Researcher: The target is a DUF4288 domain-containing protein from Gammaproteobacteria, possibly just one domain of it. The site combines strand residues, an acidic loop and neighboring helices, and the binder is a nanobody.

Target sequence: MSNLMAVLLNGIAQLEYDRHDDLPIFHVAYLRKMDKKMDGGITLGDEKIDNPDKDQRAKFVAATLYAAMKDDNLSLSQACTTWLAENLPELKQVKFNDTEGEVEIDLVFDEDYIKQQTVNFPGIDLNK

Starting nanobody: EVQLVESGGGLVQAGGSLRLSCVASGITLGTNPVAWYRQPPGNERDWVATIKGRVITWADSVKGRFTVSRDNAKNTLYLQMNSLEPEDTATYYCWDGLYDIWGQGTLVTVSS

The two are predicted to dock like this:
Amino acid sequence: MSNLMAVLLNGIAQLEYDRHDDLPIFHVAYLRKMDKKMDGGITLGDEKIDNPDKDQRAKFVAATLYAAMKDDNLSLSQACTTWLAENLPELKQVKFNDTEGEVEIDLVFDEDYIKQQTVNFPGIDLNK
Amino acid sequence: EVQLVESGGGLVQAGGSLRLSCVASGITLGTNPVAWYRQPPGNERDWVATIKGRVITWADSVKGRFTVSRDNAKNTLYLQMNSLEPEDTATYYCWDGLYDIWGQGTLVTVSS
Repeated sequence: MSNLMAVLLNGIAQLEYDRHDDLPIFHVAYLRKMDKKMDGGITLGDEKIDNPDKDQRAKFVAATLYAAMKDDNLSLSQACTTWLAENLPELKQVKFNDTEGEVEIDLVFDEDYIKQQTVNFPGIDLNK
Repeated sequence: EVQLVESGGGLVQAGGSLRLSCVASGITLGTNPVAWYRQPPGNERDWVATIKGRVITWADSVKGRFTVSRDNAKNTLYLQMNSLEPEDTATYYCWDGLYDIWGQGTLVTVSS
């Protein structure tokens, strides 16, 4: 199980979240504040949801993350990424695929994020 | 004495990889916000990547190519640079945002 969660836009990682690193105390308080706001209800698409469950909150937070990234709102992007990673401990990737103002959001639990790294070892051919 | 010391810079061909290290002494990196910056020759210092909390972010110019990690057992911040381009040529600095401390820098030169 990878400790690394990634947020991807059209296949390119925008943020990573390292679950192995220490979580500062102020992040815990901020997560609680986010949940308190959602206790008051959320809107998903055209539907208002008064008592959102964790799955509904995850969809809302993912949509908020997308909007925050598009607005270059780094603080909100970081907060949303943290919320998703901490509340969905098995979440491995948050994939956004947008075309012409439409976005598809895919929460991936069954496939680890793999960083692409170039490794130059003598005598090893990485091409088939 | 409190200091950050970068290492791992050098000459590399375009398309290659390097890993930079930043070892802290006199302070503990812990959960401090930490970052890498770079200063291309004759230019201002530019932000490269940050760890804040558990979240890692990058400048647009390096997304998909660079990663940052922290090893608190070694009190060390890392920058893994892949798919290097000549435009990545710069002196790279690490920064601890809690104490506002900079390293002395390590030079990376990427040749065609």

How do they meet?

Modeller: The nanobody's CDR2 lies along a target strand, with further contacts from CDR1 and the framework. Numbering is sequential along each chain, rather than by an antibody scheme. All structures and changes in binding here are computed, and no measurement confirms them. Each mutant is made from the running best and compared with it.

Researcher: What does R54H do?

Modeller: Binder Arg54, in CDR2, rests against target Tyr17, Asp18, Arg19, Asp21, Asp22 and Leu23. It hydrogen-bonds to the backbones of Asp18 and Asp21 and forms a salt bridge with target Glu86. The substitution is strongly disfavored by the calculation. No reliable binding arrangement emerges, probably because histidine is too short and too seldom charged to serve this acidic patch.

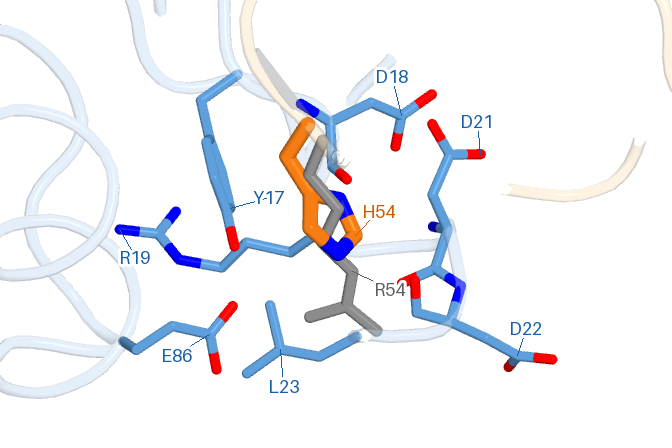
R54H beside target Tyr17, Asp21, Leu23 and Glu86, with the old side chain gray, the new one orange and target residues blue. Throughout, dashed lines are the polar contacts of just the one model drawn; the description keeps to bonds found in a majority of the models.

Researcher: And T31I, in CDR1?

Modeller: Binder Thr31 sits against the target loop at Asp22 and Pro24. Predicted affinity decreases sharply, and the nanobody's placement becomes uncertain. A larger, wholly nonpolar side chain may fit poorly beside the aspartate.

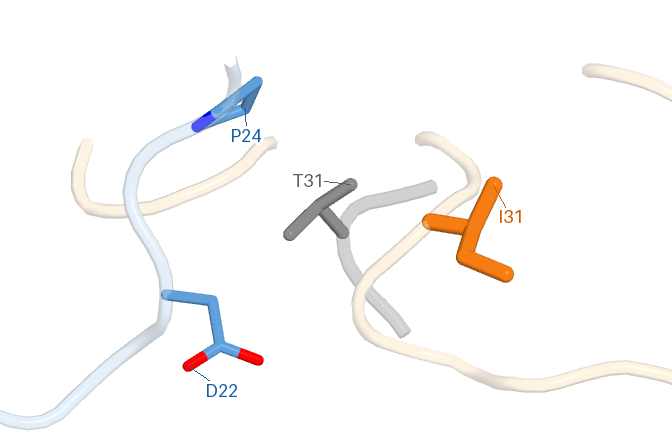
T31I overlaid on the earlier design's pose, with target Asp22 and Pro24.

Researcher: What about R54T?

Modeller: This replaces the arginine that spans the target loop and reaches Glu86. It is expected to hurt badly, leaving no dependable model of the complex. Threonine presumably lacks both the reach and the charge.

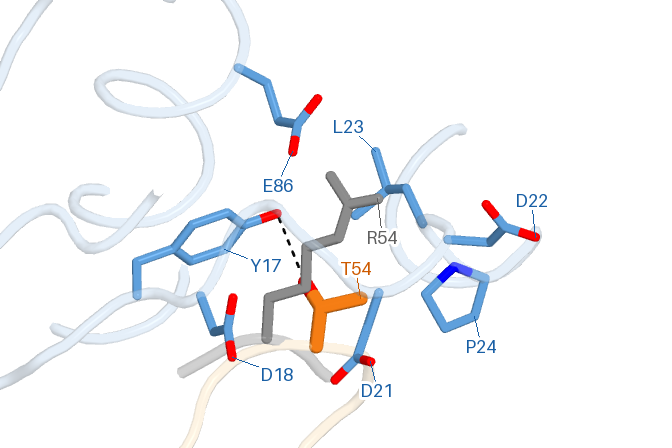
R54T with target Tyr17, Asp21, Leu23 and Glu86.

Researcher: How does V55H fare?

Modeller: Binder Val55 nestles against target Leu15, Tyr17 and Gln78, where strand meets helix. Histidine is predicted to destabilize the complex severely, and no clear docking remains. A polar ring is probably too bulky for this largely hydrophobic spot.

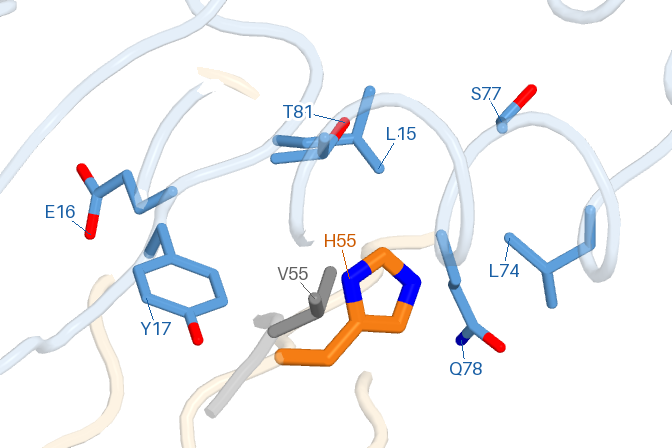
V55H overlaid on the earlier design's pose, with target Leu15, Tyr17 and Gln78.

Researcher: What happens with R54K?

Modeller: Lysine keeps the positive charge with which Arg54 pairs with target Glu86. The mutant is heavily disfavored by the calculation and has no trustworthy placement. Charge alone seems insufficient: arginine's longer, flat-ended side chain can donate hydrogen bonds in more directions.

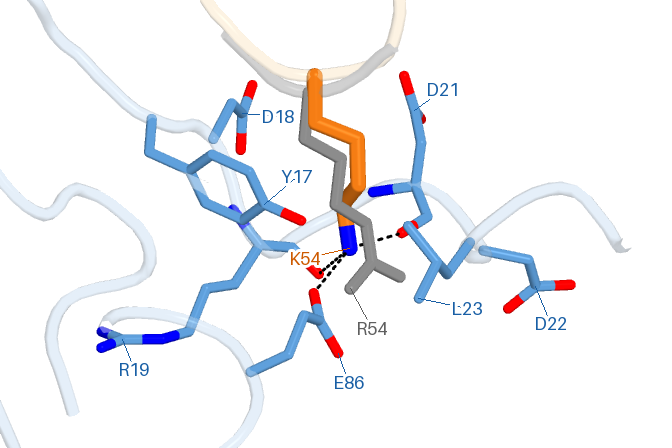
R54K with target Tyr17, Asp21, Leu23 and Glu86.

Researcher: And the charge reversal K52D?

Modeller: Binder Lys52, in CDR2, only grazes target His27 and Gln78. Predicted affinity increases, so this mutant becomes the running best. Aspartate grazes the same residues, while binder Val55 loses contact with target Leu15. The contacts do not explain the gain, though a short acid may be a better neighbor for histidine.

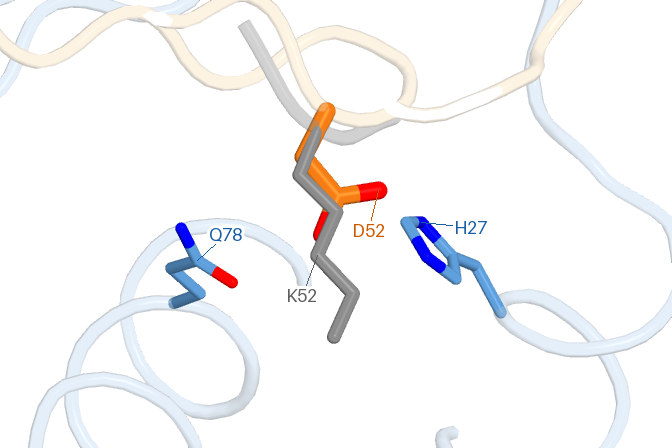
K52D with target His27 and Gln78.

Researcher: With Asp52 in place, what does R54L do?

Modeller: Arg54 still lies along the target loop, bridged to Glu86. Leucine is expected to hurt greatly. It keeps the backbone bond to target Asp18 and touches Tyr17, Asp21 and Leu23, but loses the salt bridge and the bond to Asp21. Binder Thr31 also leaves target Asp22, although Val55 regains target Leu15. Hydrophobic contact apparently cannot replace arginine's polar interactions.

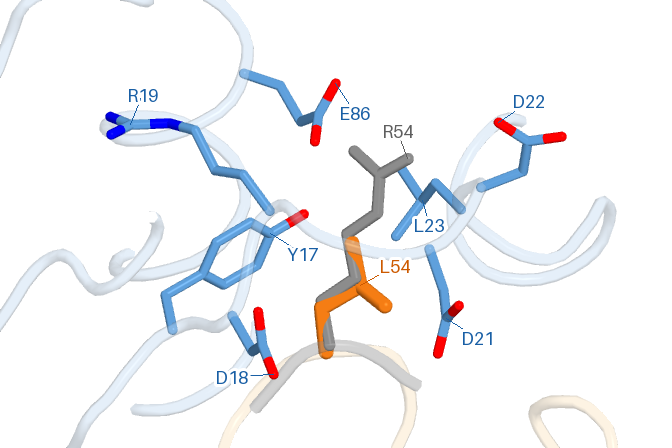
R54L with target Tyr17, Asp18, Asp21, Leu23 and Glu86.

Researcher: What about D52G?

Modeller: Binder Asp52 lightly brushes target His27 and Gln78. Removing its side chain is predicted to destabilize the complex substantially. Glycine brushes only His27, and binder Val55 recovers target Leu15. Such small shifts hardly explain the loss. Glycine may loosen CDR2, and the earlier gain evidently involves more than removing lysine.

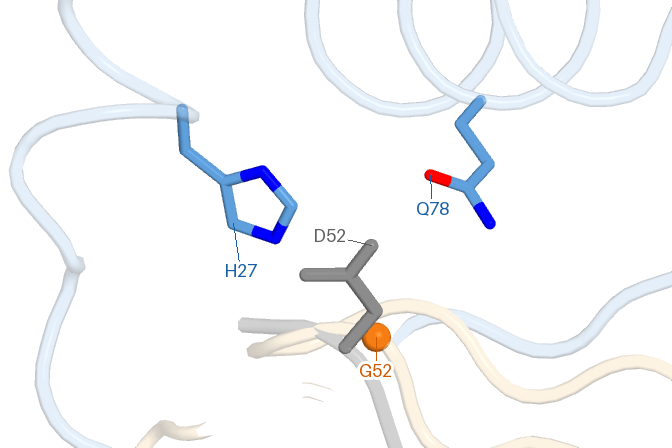
D52G with target His27 and Gln78.

Researcher: How does G53W fare?

Modeller: Binder Gly53, in CDR2, skims target Asp21, Asp22, Pro24 and His27. Predicted affinity decreases steeply, with no convincing bound arrangement. There may be no room for tryptophan, or the loop may need glycine's backbone freedom.

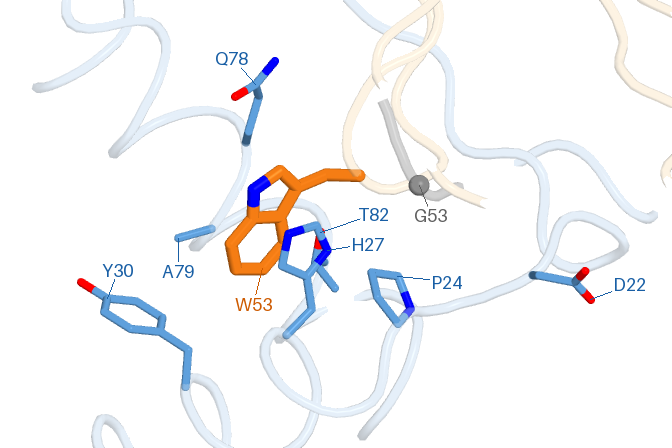
G53W with target Asp22, Pro24, His27 and Gln78.

Researcher: And R54K in the Asp52 background?

Modeller: The arginine has the same target loop contacts and Glu86 salt bridge as before. Lysine is again strongly disfavored by the calculation, and the placement is again unresolved. This supports the inference that arginine's shape matters along with its charge.

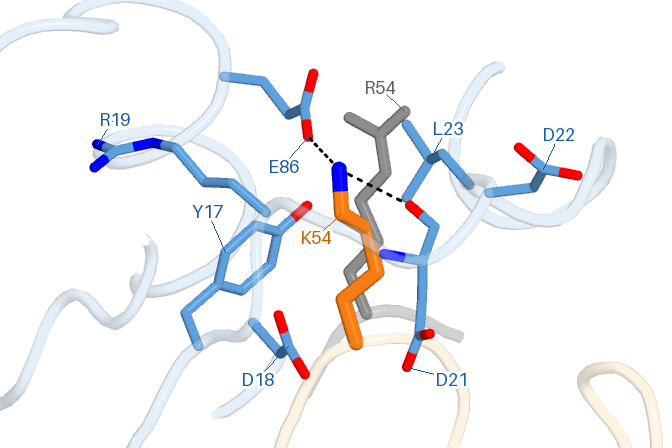
R54K with target Tyr17, Asp21, Leu23 and Glu86.

Researcher: What does I56D do?

Modeller: Binder Ile56, in CDR2, leans on target Glu16, and their backbones are hydrogen-bonded. Aspartate is expected to hurt severely, and the model finds no credible docking. Repulsion from target Glu16 and nearby Asp18 is a likely cause.

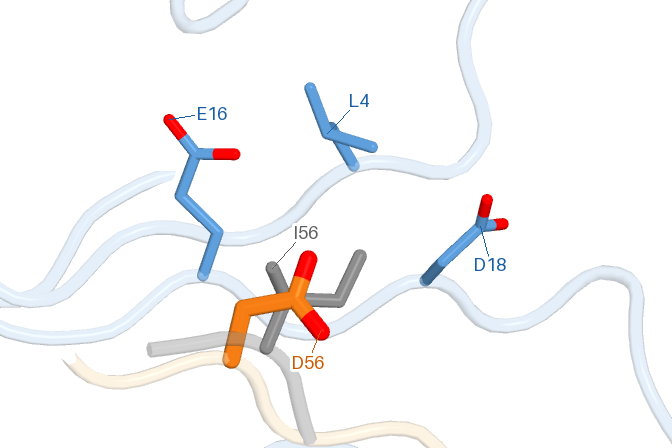
I56D with target Leu4, Glu16 and Asp18.

Researcher: What about I56N?

Modeller: This puts a neutral amide where isoleucine meets target Glu16. Predicted affinity decreases, though less than with aspartate. The backbone bond survives, the side-chain contact goes, and binder Val55 regains target Leu15. Asparagine presumably avoids the repulsion but gives nothing back for the lost contact.

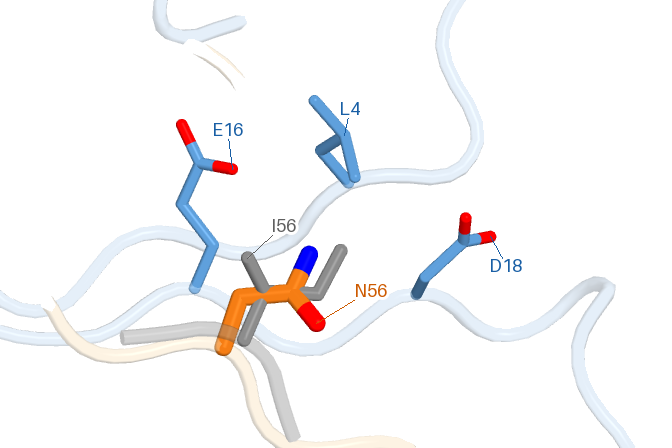
I56N with target Leu4, Glu16 and Asp18.

Researcher: And I56S?

Modeller: Serine replaces the same isoleucine against target Glu16. It is predicted to stabilize the complex, and this mutant becomes the running best. Its contacts change just as asparagine's do, so they cannot explain the difference. Perhaps a small, uncharged side chain lets the backbones pair more comfortably.

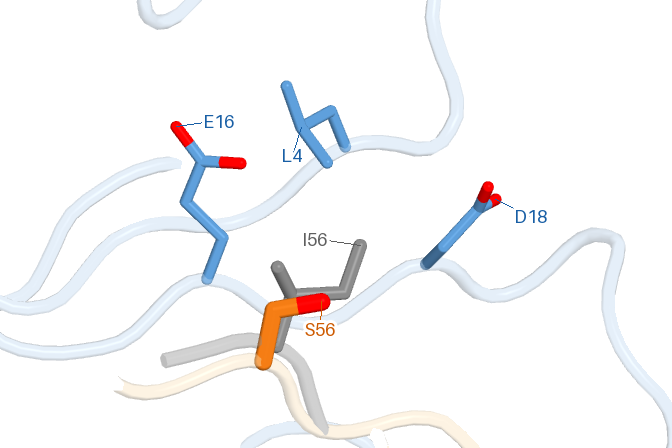
I56S with target Leu4, Glu16 and Asp18.

Researcher: With Asp52 and Ser56, what does W58F do?

Modeller: Binder Trp58, in CDR2, covers the target strand at Ala13, Gln14, Leu15 and Glu16. Phenylalanine is expected to help and is carried into the running best. It touches only Glu16, but hydrogen bonds appear elsewhere: binder Arg54 to the backbone of target Arg19, binder Thr67 to target Glu16, and the backbone of binder Val68 to target Lys115. The smaller ring may let the nanobody settle closer.

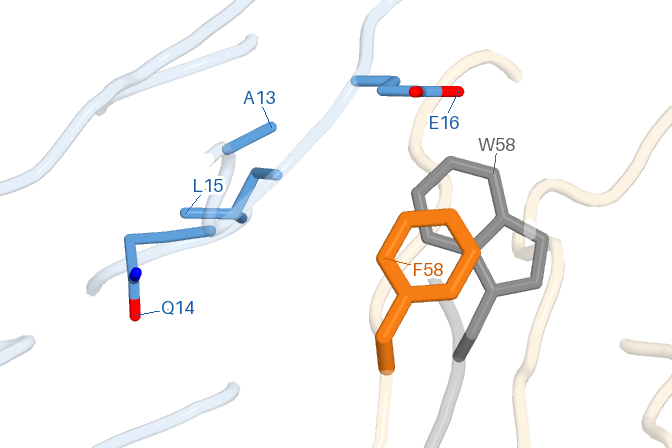
W58F with target Ala13, Gln14, Leu15 and Glu16.

Researcher: How about P33V?

Modeller: Binder Pro33, in CDR1, has no persistent contact with the target. Predicted affinity is essentially unchanged, so proline stays. Valine makes no lasting contact either, which probably explains the indifference.

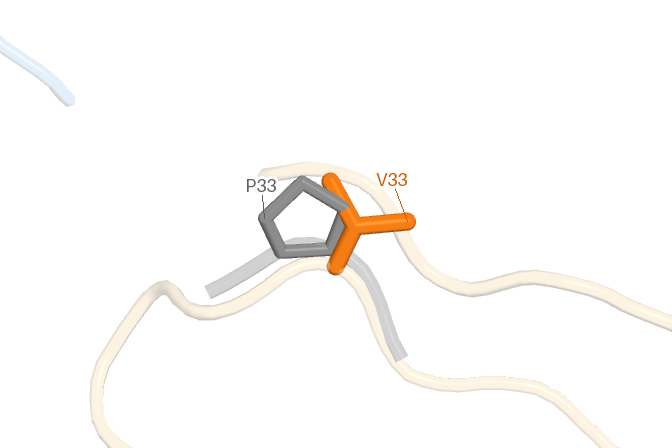
P33V, with no target residue close enough to draw.

Researcher: What happens with S56Y?

Modeller: Binder Ser56 holds target Glu16 through its backbone alone. Tyrosine is disfavored by the calculation. It keeps that bond, lies against target Glu16, Asp18 and Asp21, and hydrogen-bonds to Asp21. However, the bonds that arrived with W58F disappear. The large ring may gain local contacts by shifting the rest of the interface.

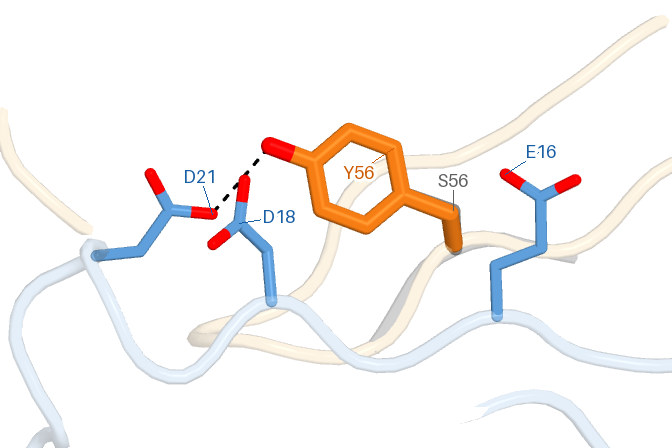
S56Y with target Glu16, Asp18 and Asp21.

Researcher: And L98K, in CDR3?

Modeller: Binder Leu98 does not consistently touch the target. The substitution is expected neither to help nor to hurt, and leucine is kept. Lysine also finds no steady partner, so its charge seems too distant to matter.

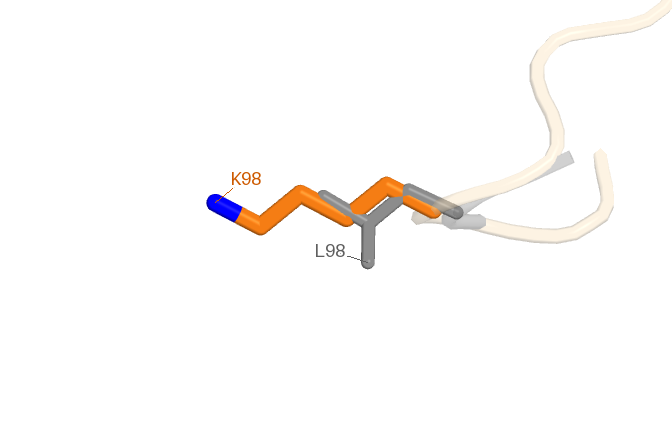
L98K, with no target residue close enough to draw.

Researcher: What does T28I do?

Modeller: Binder Thr28, in CDR1, makes no sustained target contact. The calculation is about neutral, and threonine remains. Isoleucine likewise stays off the interface, unlike at position 31, where the same exchange alters a contact residue.

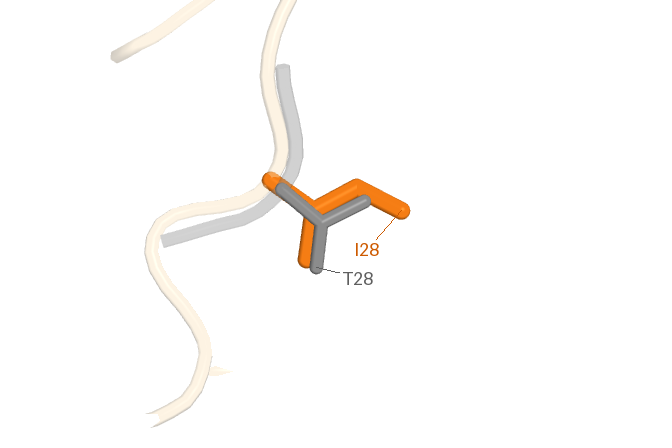
T28I, with no target residue close enough to draw.

Researcher: Which design is best overall?

Modeller: The one carrying K52D, I56S and W58F. Its predicted affinity is far above the start's, and its interface is modelled with confidence. In that model, binder Asp52 hydrogen-bonds to target His27, which may account for its advantage.

Final nanobody: EVQLVESGGGLVQAGGSLRLSCVASGITLGTNPVAWYRQPPGNERDWVATIDGRVSTFADSVKGRFTVSRDNAKNTLYLQMNSLEPEDTATYYCWDGLYDIWGQGTLVTVSS

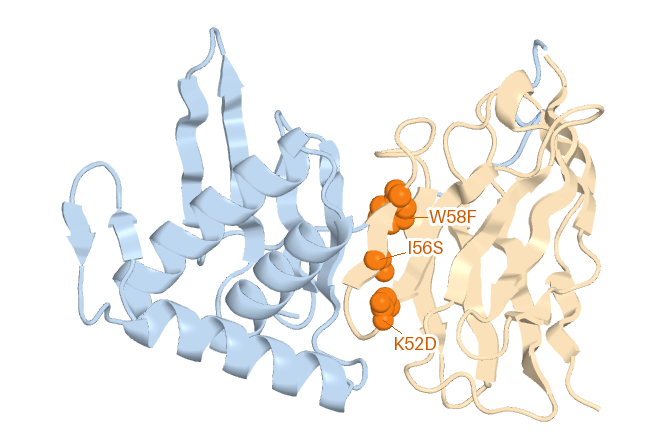
The whole final complex, with the target pale blue, the binder pale orange and side chains that differ from the start as orange spheres.

Researcher: So what does this target want from a binder?

Modeller: The predictions favor an interface built on CDR2, with backbone hydrogen bonds to target Glu16 and Asp18. Binder Arg54 anchors it along the acidic loop and at target Glu86, and no replacement tried comes close. Around it, the models prefer aspartate at 52 beside target His27, glycine at 53, compact hydrophobic valine at 55, small uncharged serine at 56, and phenylalanine over tryptophan at 58.

Binder Thr31 covers target Asp22 and Pro24, and Thr57 meets target Leu15, Leu74 and Gln78. Framework residues Lys63, Thr67, Val68 and Asn82 add hydrogen bonds to target Gln14, Glu16, Lys115 and Gln116, respectively, though neither they nor Thr57 are tested by substitution.

The calculations argue against extra bulk at binder positions 31, 53, 55 and 56, glycine at 52, and asparagine or especially aspartate at 56. The substitutions at 28, 33 and 98 make little predicted difference. Here, a side chain that touches more of the target can still lower predicted affinity, so judge each by what happens to the whole interface.